The target is an Arf-GAP domain-containing protein from Kickxellomycotina.

Target sequence: MQERHEKILVAMTKEPANALCADCGQPGPRWASWNIGVFLCIRCSGFHRKMGTHISKVKSISLDVWTAEQIEAIQAKGNAKVNAQYNPNAELHPPPSGDREMEQYIRNKYERRLFMTQSSRVSTPTLTHPILNGSILGPMSMDLAGP

Starting binder: SEEDEMQAKANYTEEQLRRLIKEAIEDIEYFARMAKKSELPSVYLAMKEQVDRSLYQFVKLYRALQ

Computed backbone of the complex, before any changes:
């Protein structure tokens, strides 16, 4: 059971997006937030701990025991999906290099959710402006016409 | 515990145990340093809790290697 769970996590970290820390981009993350669904370097895992377990629940990929529920939770997500939700315009919000600034960046990203857009917040799309969606749009038009 | 030690022996090769021990040592060193630098009791406690977990993992893995 534990060996199988570790193999699943290791396989996930071989995918390109998960091979880099979700927050700072450092290669070879050994930590994860299983409720948020991201893989993290040790430094960013520390900043996640500072936010508290009501926001981020951190475990070591190799050293902690993972339950089936926790494995299922992180398998449903991953760095690419979570970053599309929490930081869809990443070029506008590049990670800083300093420790104090990175701690604040992580709080802004997950606690304050300052990098999210309206569309990145929604797990099930809800129309907020029907005329833009109803009168002129095909799938391609919606992408190009965006507000 | 002896059950956790036996489980580690069953799950890992010697090479894997040595790698995990190095990871546990890195974690102890990092989070102990963060606890020492903390200025808030809540931050100190969070870092110390991780140090304690990493120390338990180190001892378990070290004993499994013996």
């Amino acid at each position: 059971m534990q060996e199988r769970h570790e193999k699943i996590l290791v396989a996930m970290t071989k995918e390109p997006a998960n091979a880099l820390c979700a927050d700072c981009g450092q290669p070879g993350p050994r930590w994860a937030s299983w409720n948020i669904g991201v893989f993290l370097c040790i430094r960013c895992s520390g900043f996640h701990r500072k936010m508290g377990t009501h926001i981020s629940k951190v475990k070591s990929i190799s050293l902690d025991v993972w339950t089936a529920e926790q494995i299922e939770a992180i398998q449903a997500k991953g760095n690419a999906k979570v970053n599309a939700q929490y930081n869809p315009n990443a070029e506008l919000h590049p990670p800083p290099s300093g420790d104090r600034e990175m701690e604040q960046y992580i709080r802004n990203k997950y606690e304050r959710r300052l990098f999210m857009t309206q569309s990145s917040r929604v797990s099930t799309p809800t129309l907020t402006h029907p005329i833009l969606n109803g009168s002129i749009l095909g799938p391609m038009s919606m992408d190009l016409a965006g507000p | 515990s002896e059950e956790d030690e036996m489980q580690a022996k069953a799950n890992y090769t010697e090479e894997q145990l040595r790698r995990l021990i190095k990871e546990a040592i890195e974690d102890i060193e990092y989070f102990a340093r963060m606890a020492k630098k903390s200025e808030l009791p809540s931050v100190y406690l969070a870092m110390k809790e991780q140090v304690d977990r990493s120390l338990y993992q180190f001892v378990k893995l070290y004993r499994a290697l013996q």

No experiment stands behind these structures or binding outcomes; all are computed predictions.

Trial 1. With the starting binder as the reference, how does the replacement Gln57→Tyr affect recognition of the target?

Prediction: Recognition suffers greatly. In the binder's third helix, Gln57 rests against target Leu63 and hydrogen-bonds to its backbone. With tyrosine, no reliable pose emerges, perhaps because the ring cannot reproduce that bond.

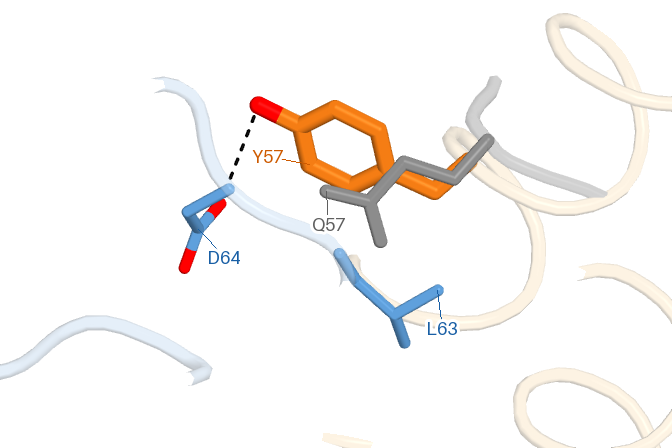
Gln57→Tyr, with the old side chain gray, the new one orange, and target Leu63 and Asp64 blue. In every panel, a dashed line is a polar contact in that particular model; the text follows the consensus of the predictions, so the two can differ.

Trial 2. Is binding lower or higher after Phe31→His?

Prediction: Much lower. Phe31, in the binder's second helix, touches target Trp31, Ile42 and Arg49. Histidine keeps only the first two, and binder Gln57 loses its backbone bond. This largely nonpolar patch seems to prefer the more hydrophobic ring.

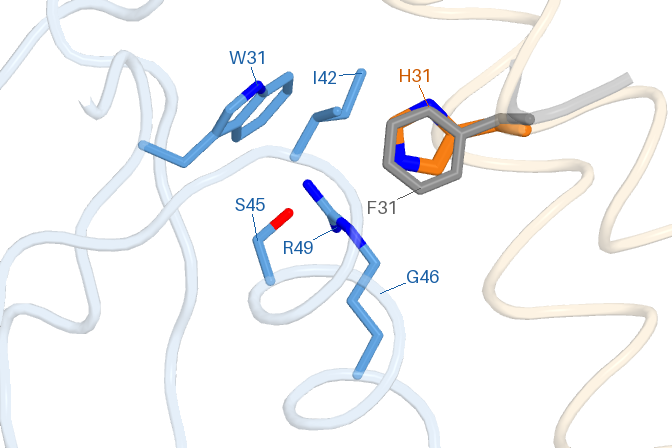
Phe31→His beside target Trp31, Ile42 and Arg49.

Trial 3. Compared with the reference, does the Tyr30→Trp version have improved binding?

Prediction: No, binding declines sharply. Either second-helix ring lies against target Ile42 and Arg43, and binder Asp27 gains contact with Ile42. The contacts do not explain the decline.

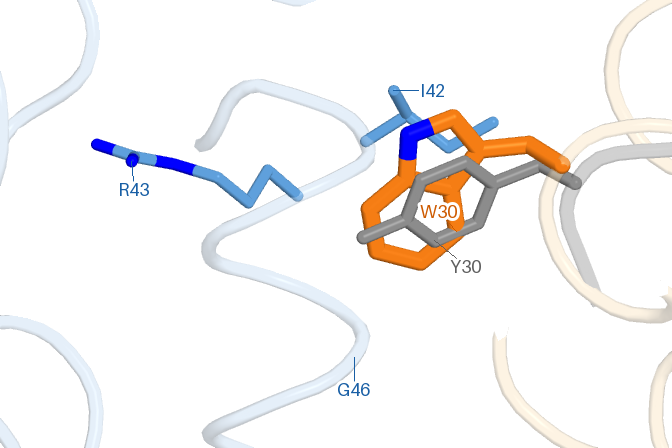
Tyr30→Trp beside target Ile42, Arg43 and Gly46.

Trial 4. Is the Leu20→Arg + Phe31→Val + Leu61→Tyr version a better binder than the reference?

Prediction: No, it is far poorer. Arg20 in the second helix retains contact with target Leu63 and forms a salt bridge with target Glu6, while Tyr61 in the third bonds to Leu63's backbone. Val31, however, reaches only target Ile42, and the binder shifts. Losing the ring may matter, but no replacement is isolated.

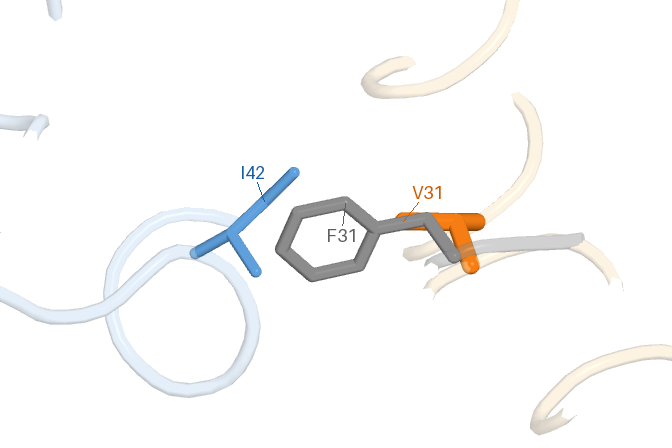
Phe31→Val beside target Ile42, with the old binder overlaid on the new pose.

Trial 5. Does the Met47→Ile variant bind more tightly or more loosely than the reference?

Prediction: More tightly, and it becomes the reference. Met47 in the third helix touches target Gly46, Arg49 and Lys50; isoleucine keeps only Arg49, which binder Phe31 no longer reaches. The benefit may be indirect: binder Met34 now meets target Gly46 and Phe47, and binder Glu23 hydrogen-bonds to target Ser62.

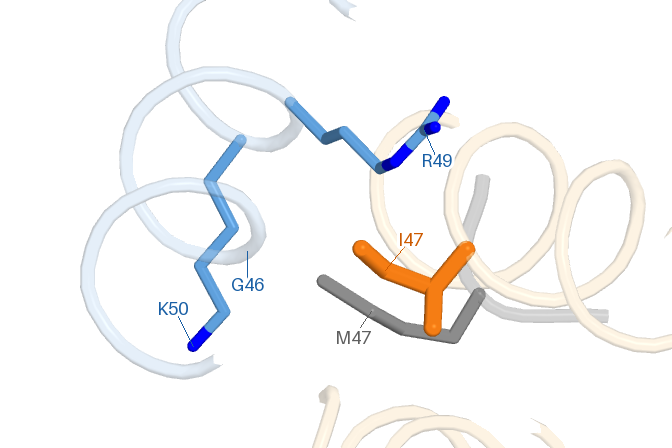
Met47→Ile beside target Gly46, Arg49 and Lys50.

Trial 6. What does Gln50→Tyr do to recognition?

Prediction: Recognition suffers badly. This third-helix position stays against target Trp31 and Arg49 but trades its hydrogen bond with Arg49 for one to the backbone of target Val58. Binder Gln57 loses its bonds to target Leu63 and Asp64, suggesting that the bulky ring disturbs the nearby fit.

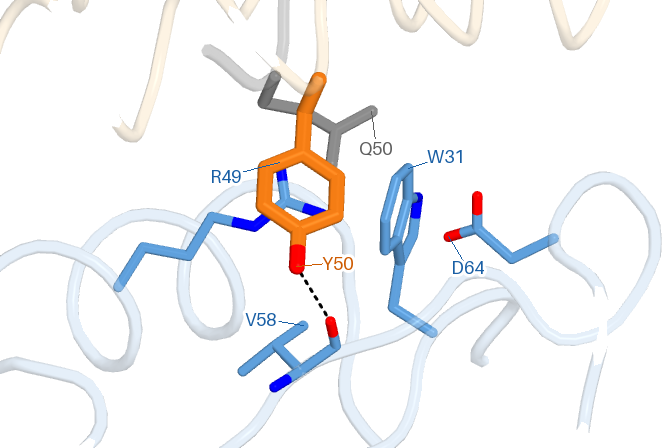
Gln50→Tyr among target Trp31, Arg49, Val58 and Asp64.

Trial 7. Is binding lower or higher after Asp27→Asn + Ile47→Met + Gln50→Tyr?

Prediction: Far lower. In the reference, second-helix Asp27 forms a salt bridge with target Arg30, while Ile47 and Gln50 meet target Arg49. The variant cannot be placed reliably. Tyr50, harmful alone, is a plausible cause.

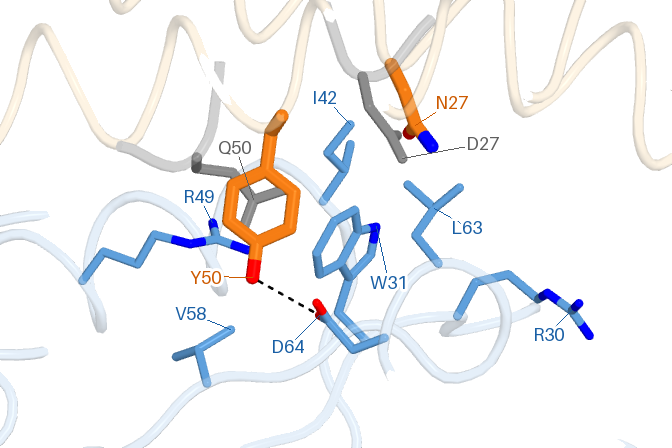
Gln50→Tyr and Asp27→Asn near target Arg30, Trp31 and Arg49.

Trial 8. Does Ser38→Gly improve binding over the reference?

Prediction: No, binding drops steeply. Ser38, in a binder loop, only grazes target Lys50, yet the variant has no dependable pose. Glycine may make the link between helices too flexible.

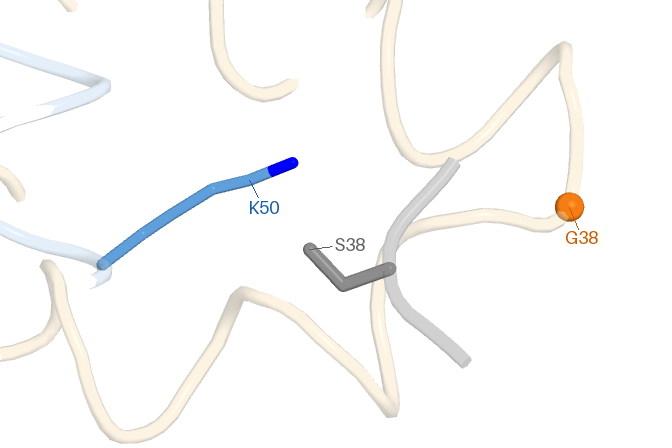
Ser38→Gly near target Lys50, with the variant overlaid on the earlier pose.

Trial 9. With Ile47 in place, does Gln57→Tyr make a better binder than the reference?

Prediction: No, a much poorer one. Tyrosine touches target Leu63 and Asp64 and preserves glutamine's hydrogen bond to Asp64, but loses the one to Leu63's backbone. That bond again appears valuable.

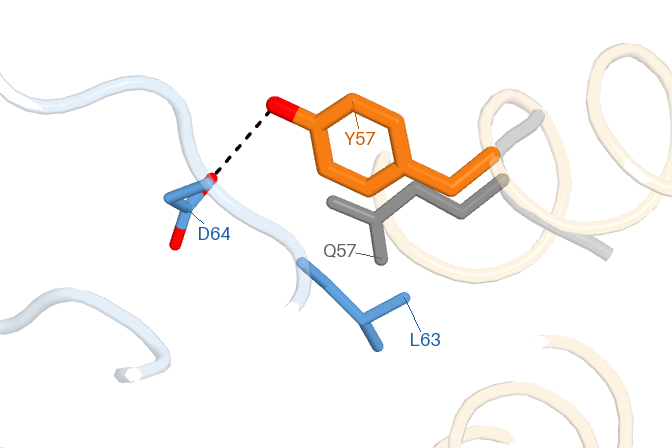
Gln57→Tyr beside target Leu63 and Asp64.

Trial 10. Does the Glu26→Arg + Phe31→Asn + Ile47→Leu variant bind more tightly or more loosely than the reference?

Prediction: Far more loosely, with no trustworthy pose. Second-helix Glu26 pairs with target Arg30, which arginine would probably repel. Asparagine removes the ring covering target Trp31 and Ile42, and leucine reshapes the side chain facing target Arg49. Their effects cannot be separated.

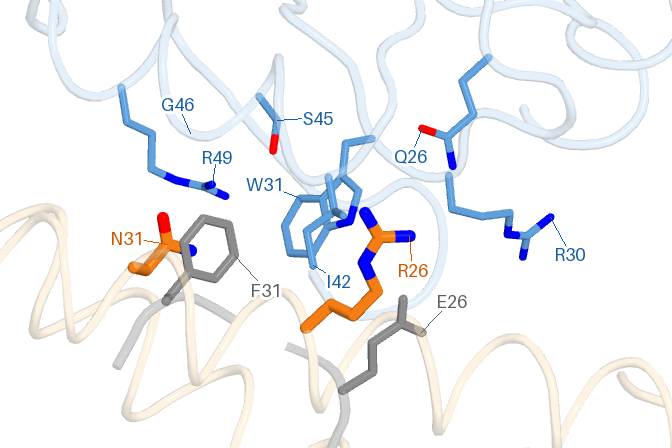
Phe31→Asn and Glu26→Arg near target Arg30, Trp31 and Ile42.

Trial 11. How does Leu61→Ile affect recognition?

Prediction: Recognition suffers severely. Binder Leu61 merely brushes target Leu63, but isoleucine leaves the binder's placement uncertain. So slight a contact does not explain the loss.

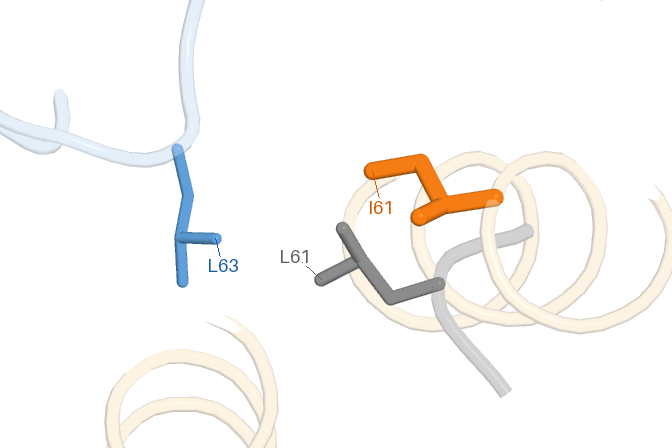
Leu61→Ile near target Leu63, with the variant overlaid on the earlier pose.

Trial 12. Is binding lower or higher after Ala24→Val + Phe31→Trp + Leu61→Trp?

Prediction: Much lower. Second-helix Ala24 and third-helix Leu61 lightly touch target Leu63, while Phe31 sits against target Trp31 and Ile42. All three grow, and no convincing pose results. Crowding is possible, though its source is unclear.

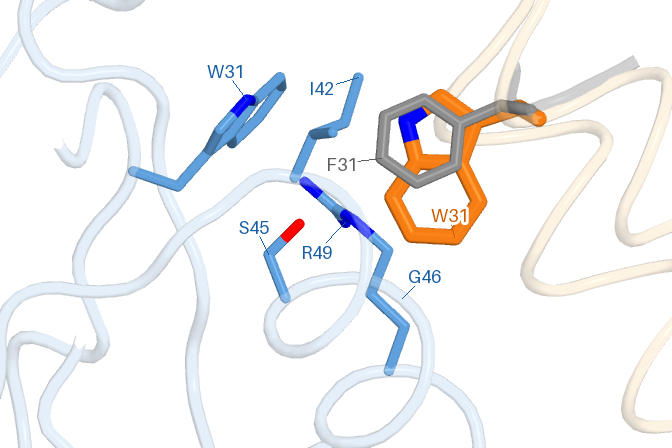
Phe31→Trp near target Trp31 and Ile42, with the variant overlaid on the earlier pose.

Trial 13. Compared with the reference, does Ser54→Lys improve binding?

Prediction: No, binding declines greatly. Third-helix Ser54 has no lasting target contact; lysine reaches target Leu63 and forms a salt bridge with target Asp64. But the binder moves, separating its Asp27 from target Trp31 and its Met34 from target Gly46 and Phe47. In this setting, those losses may outweigh the bridge.

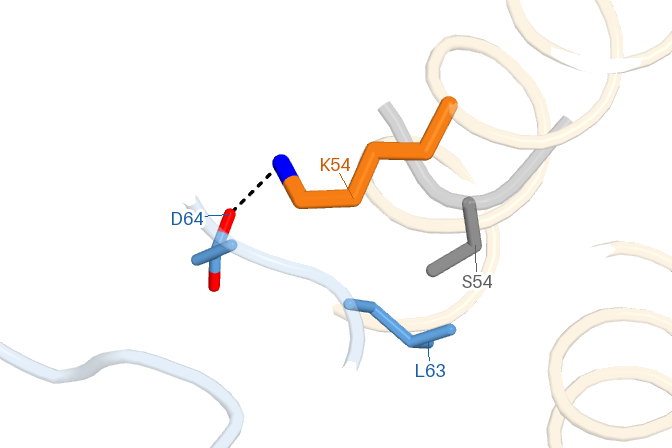
Ser54→Lys beside target Leu63 and Asp64.

Trial 14. Is the Asp27→Gln version a better binder than the reference?

Prediction: No, it is far poorer. Aspartate pairs with target Arg30 and touches target Trp31, whereas glutamine yields no reliable pose. Its extra length, its lack of charge, or both may be unsuitable here.

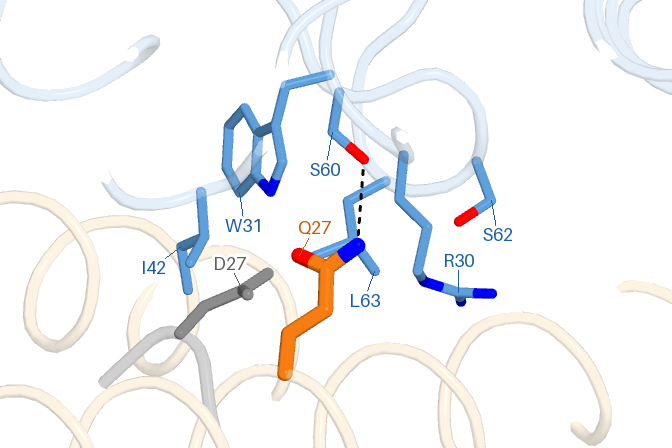
Asp27→Gln near target Arg30, Trp31 and Ile42.

Trial 15. Does the Met34→Tyr variant bind more tightly or more loosely than the reference?

Prediction: Much more loosely. Second-helix Met34 nestles against target Gly46, Phe47 and Lys50. Tyrosine instead hydrogen-bonds to target Asp99, and the shifted binder loses the salt bridge from its Glu23 to target Arg30. The rigid ring may not fit where flexible methionine does.

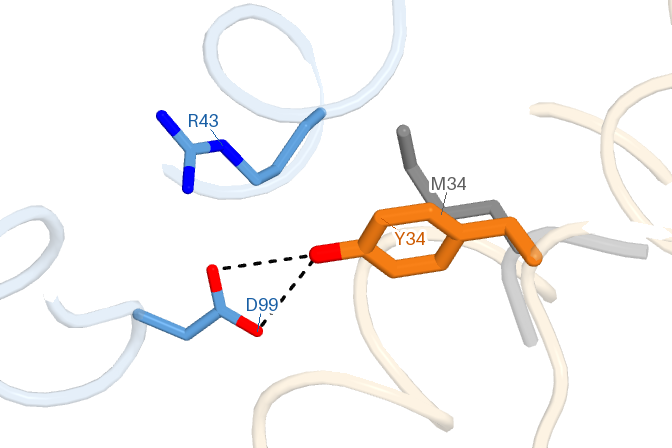
Met34→Tyr near target Arg43 and Asp99, with the old binder overlaid on the new pose.

Trial 16. What effect does Asp27→Asn + Ile47→Met + Ser54→Lys have on recognition?

Prediction: Recognition improves, and this becomes the reference. Asn27 gives up the salt bridge with target Arg30 but hydrogen-bonds to target Trp31 and touches target Ile42. Met47 spans target Trp31, Ser45, Gly46 and Arg49, while Lys54 meets target Leu63 and pairs with target Asp64.

The binder shifts: its Gln16 and Arg19 engage target Glu3 and Glu6, although Arg19 nears the similarly charged target Arg30 and binder Met34 leaves target Gly46 and Phe47. Since Lys54 alone hurts and isoleucine earlier outperforms Met47, the replacements probably depend on one another.

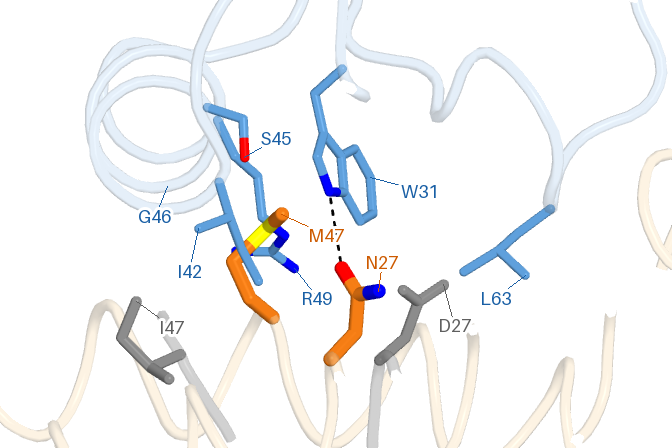
Ile47→Met and Asp27→Asn near target Trp31, Ile42 and Arg49, with the old binder overlaid on the new pose.

This last design is the best overall, predicted to bind far better than the start. With Met47 restored, it differs only by Asp27→Asn + Ser54→Lys.

Final binder: SEEDEMQAKANYTEEQLRRLIKEAIENIEYFARMAKKSELPSVYLAMKEQVDRKLYQFVKLYRALQ

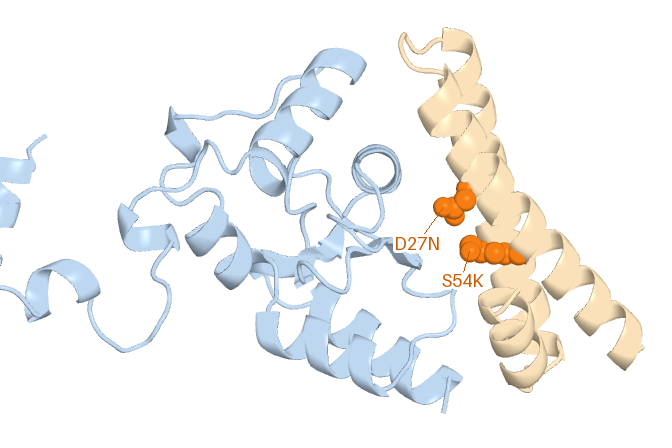
The final complex, with the target pale blue, the binder pale orange, and side chains that differ from the start as orange spheres.

The predictions favor a binder whose second and third helices cover target Trp31, Ile42 and Leu63. Binder Tyr30 and Phe31 supply aromatic rings, Met47 and Val51 add hydrophobic contact with Trp31, and Leu20, Ala24 and Phe58 surround Leu63.

Around this core, they favor matched polar partners: an acid at binder position 23 for target Arg30, glutamine at 50 for target Arg49, and a short amide at 27 combined with methionine at 47 and lysine at 54. In the final model, binder Ser38, Glu39, Leu40 and Tyr44 also engage the target around Asp99 and Arg100.

They disfavor tyrosine at binder positions 34, 50 and 57, tryptophan at 30, glutamine at 27, glycine at 38, isoleucine at 61, lysine at 54 on its own, and every tested variant lacking Phe31. A new hydrogen bond or salt bridge is not enough by itself to improve predicted binding; the surrounding residues apparently must suit the resulting pose.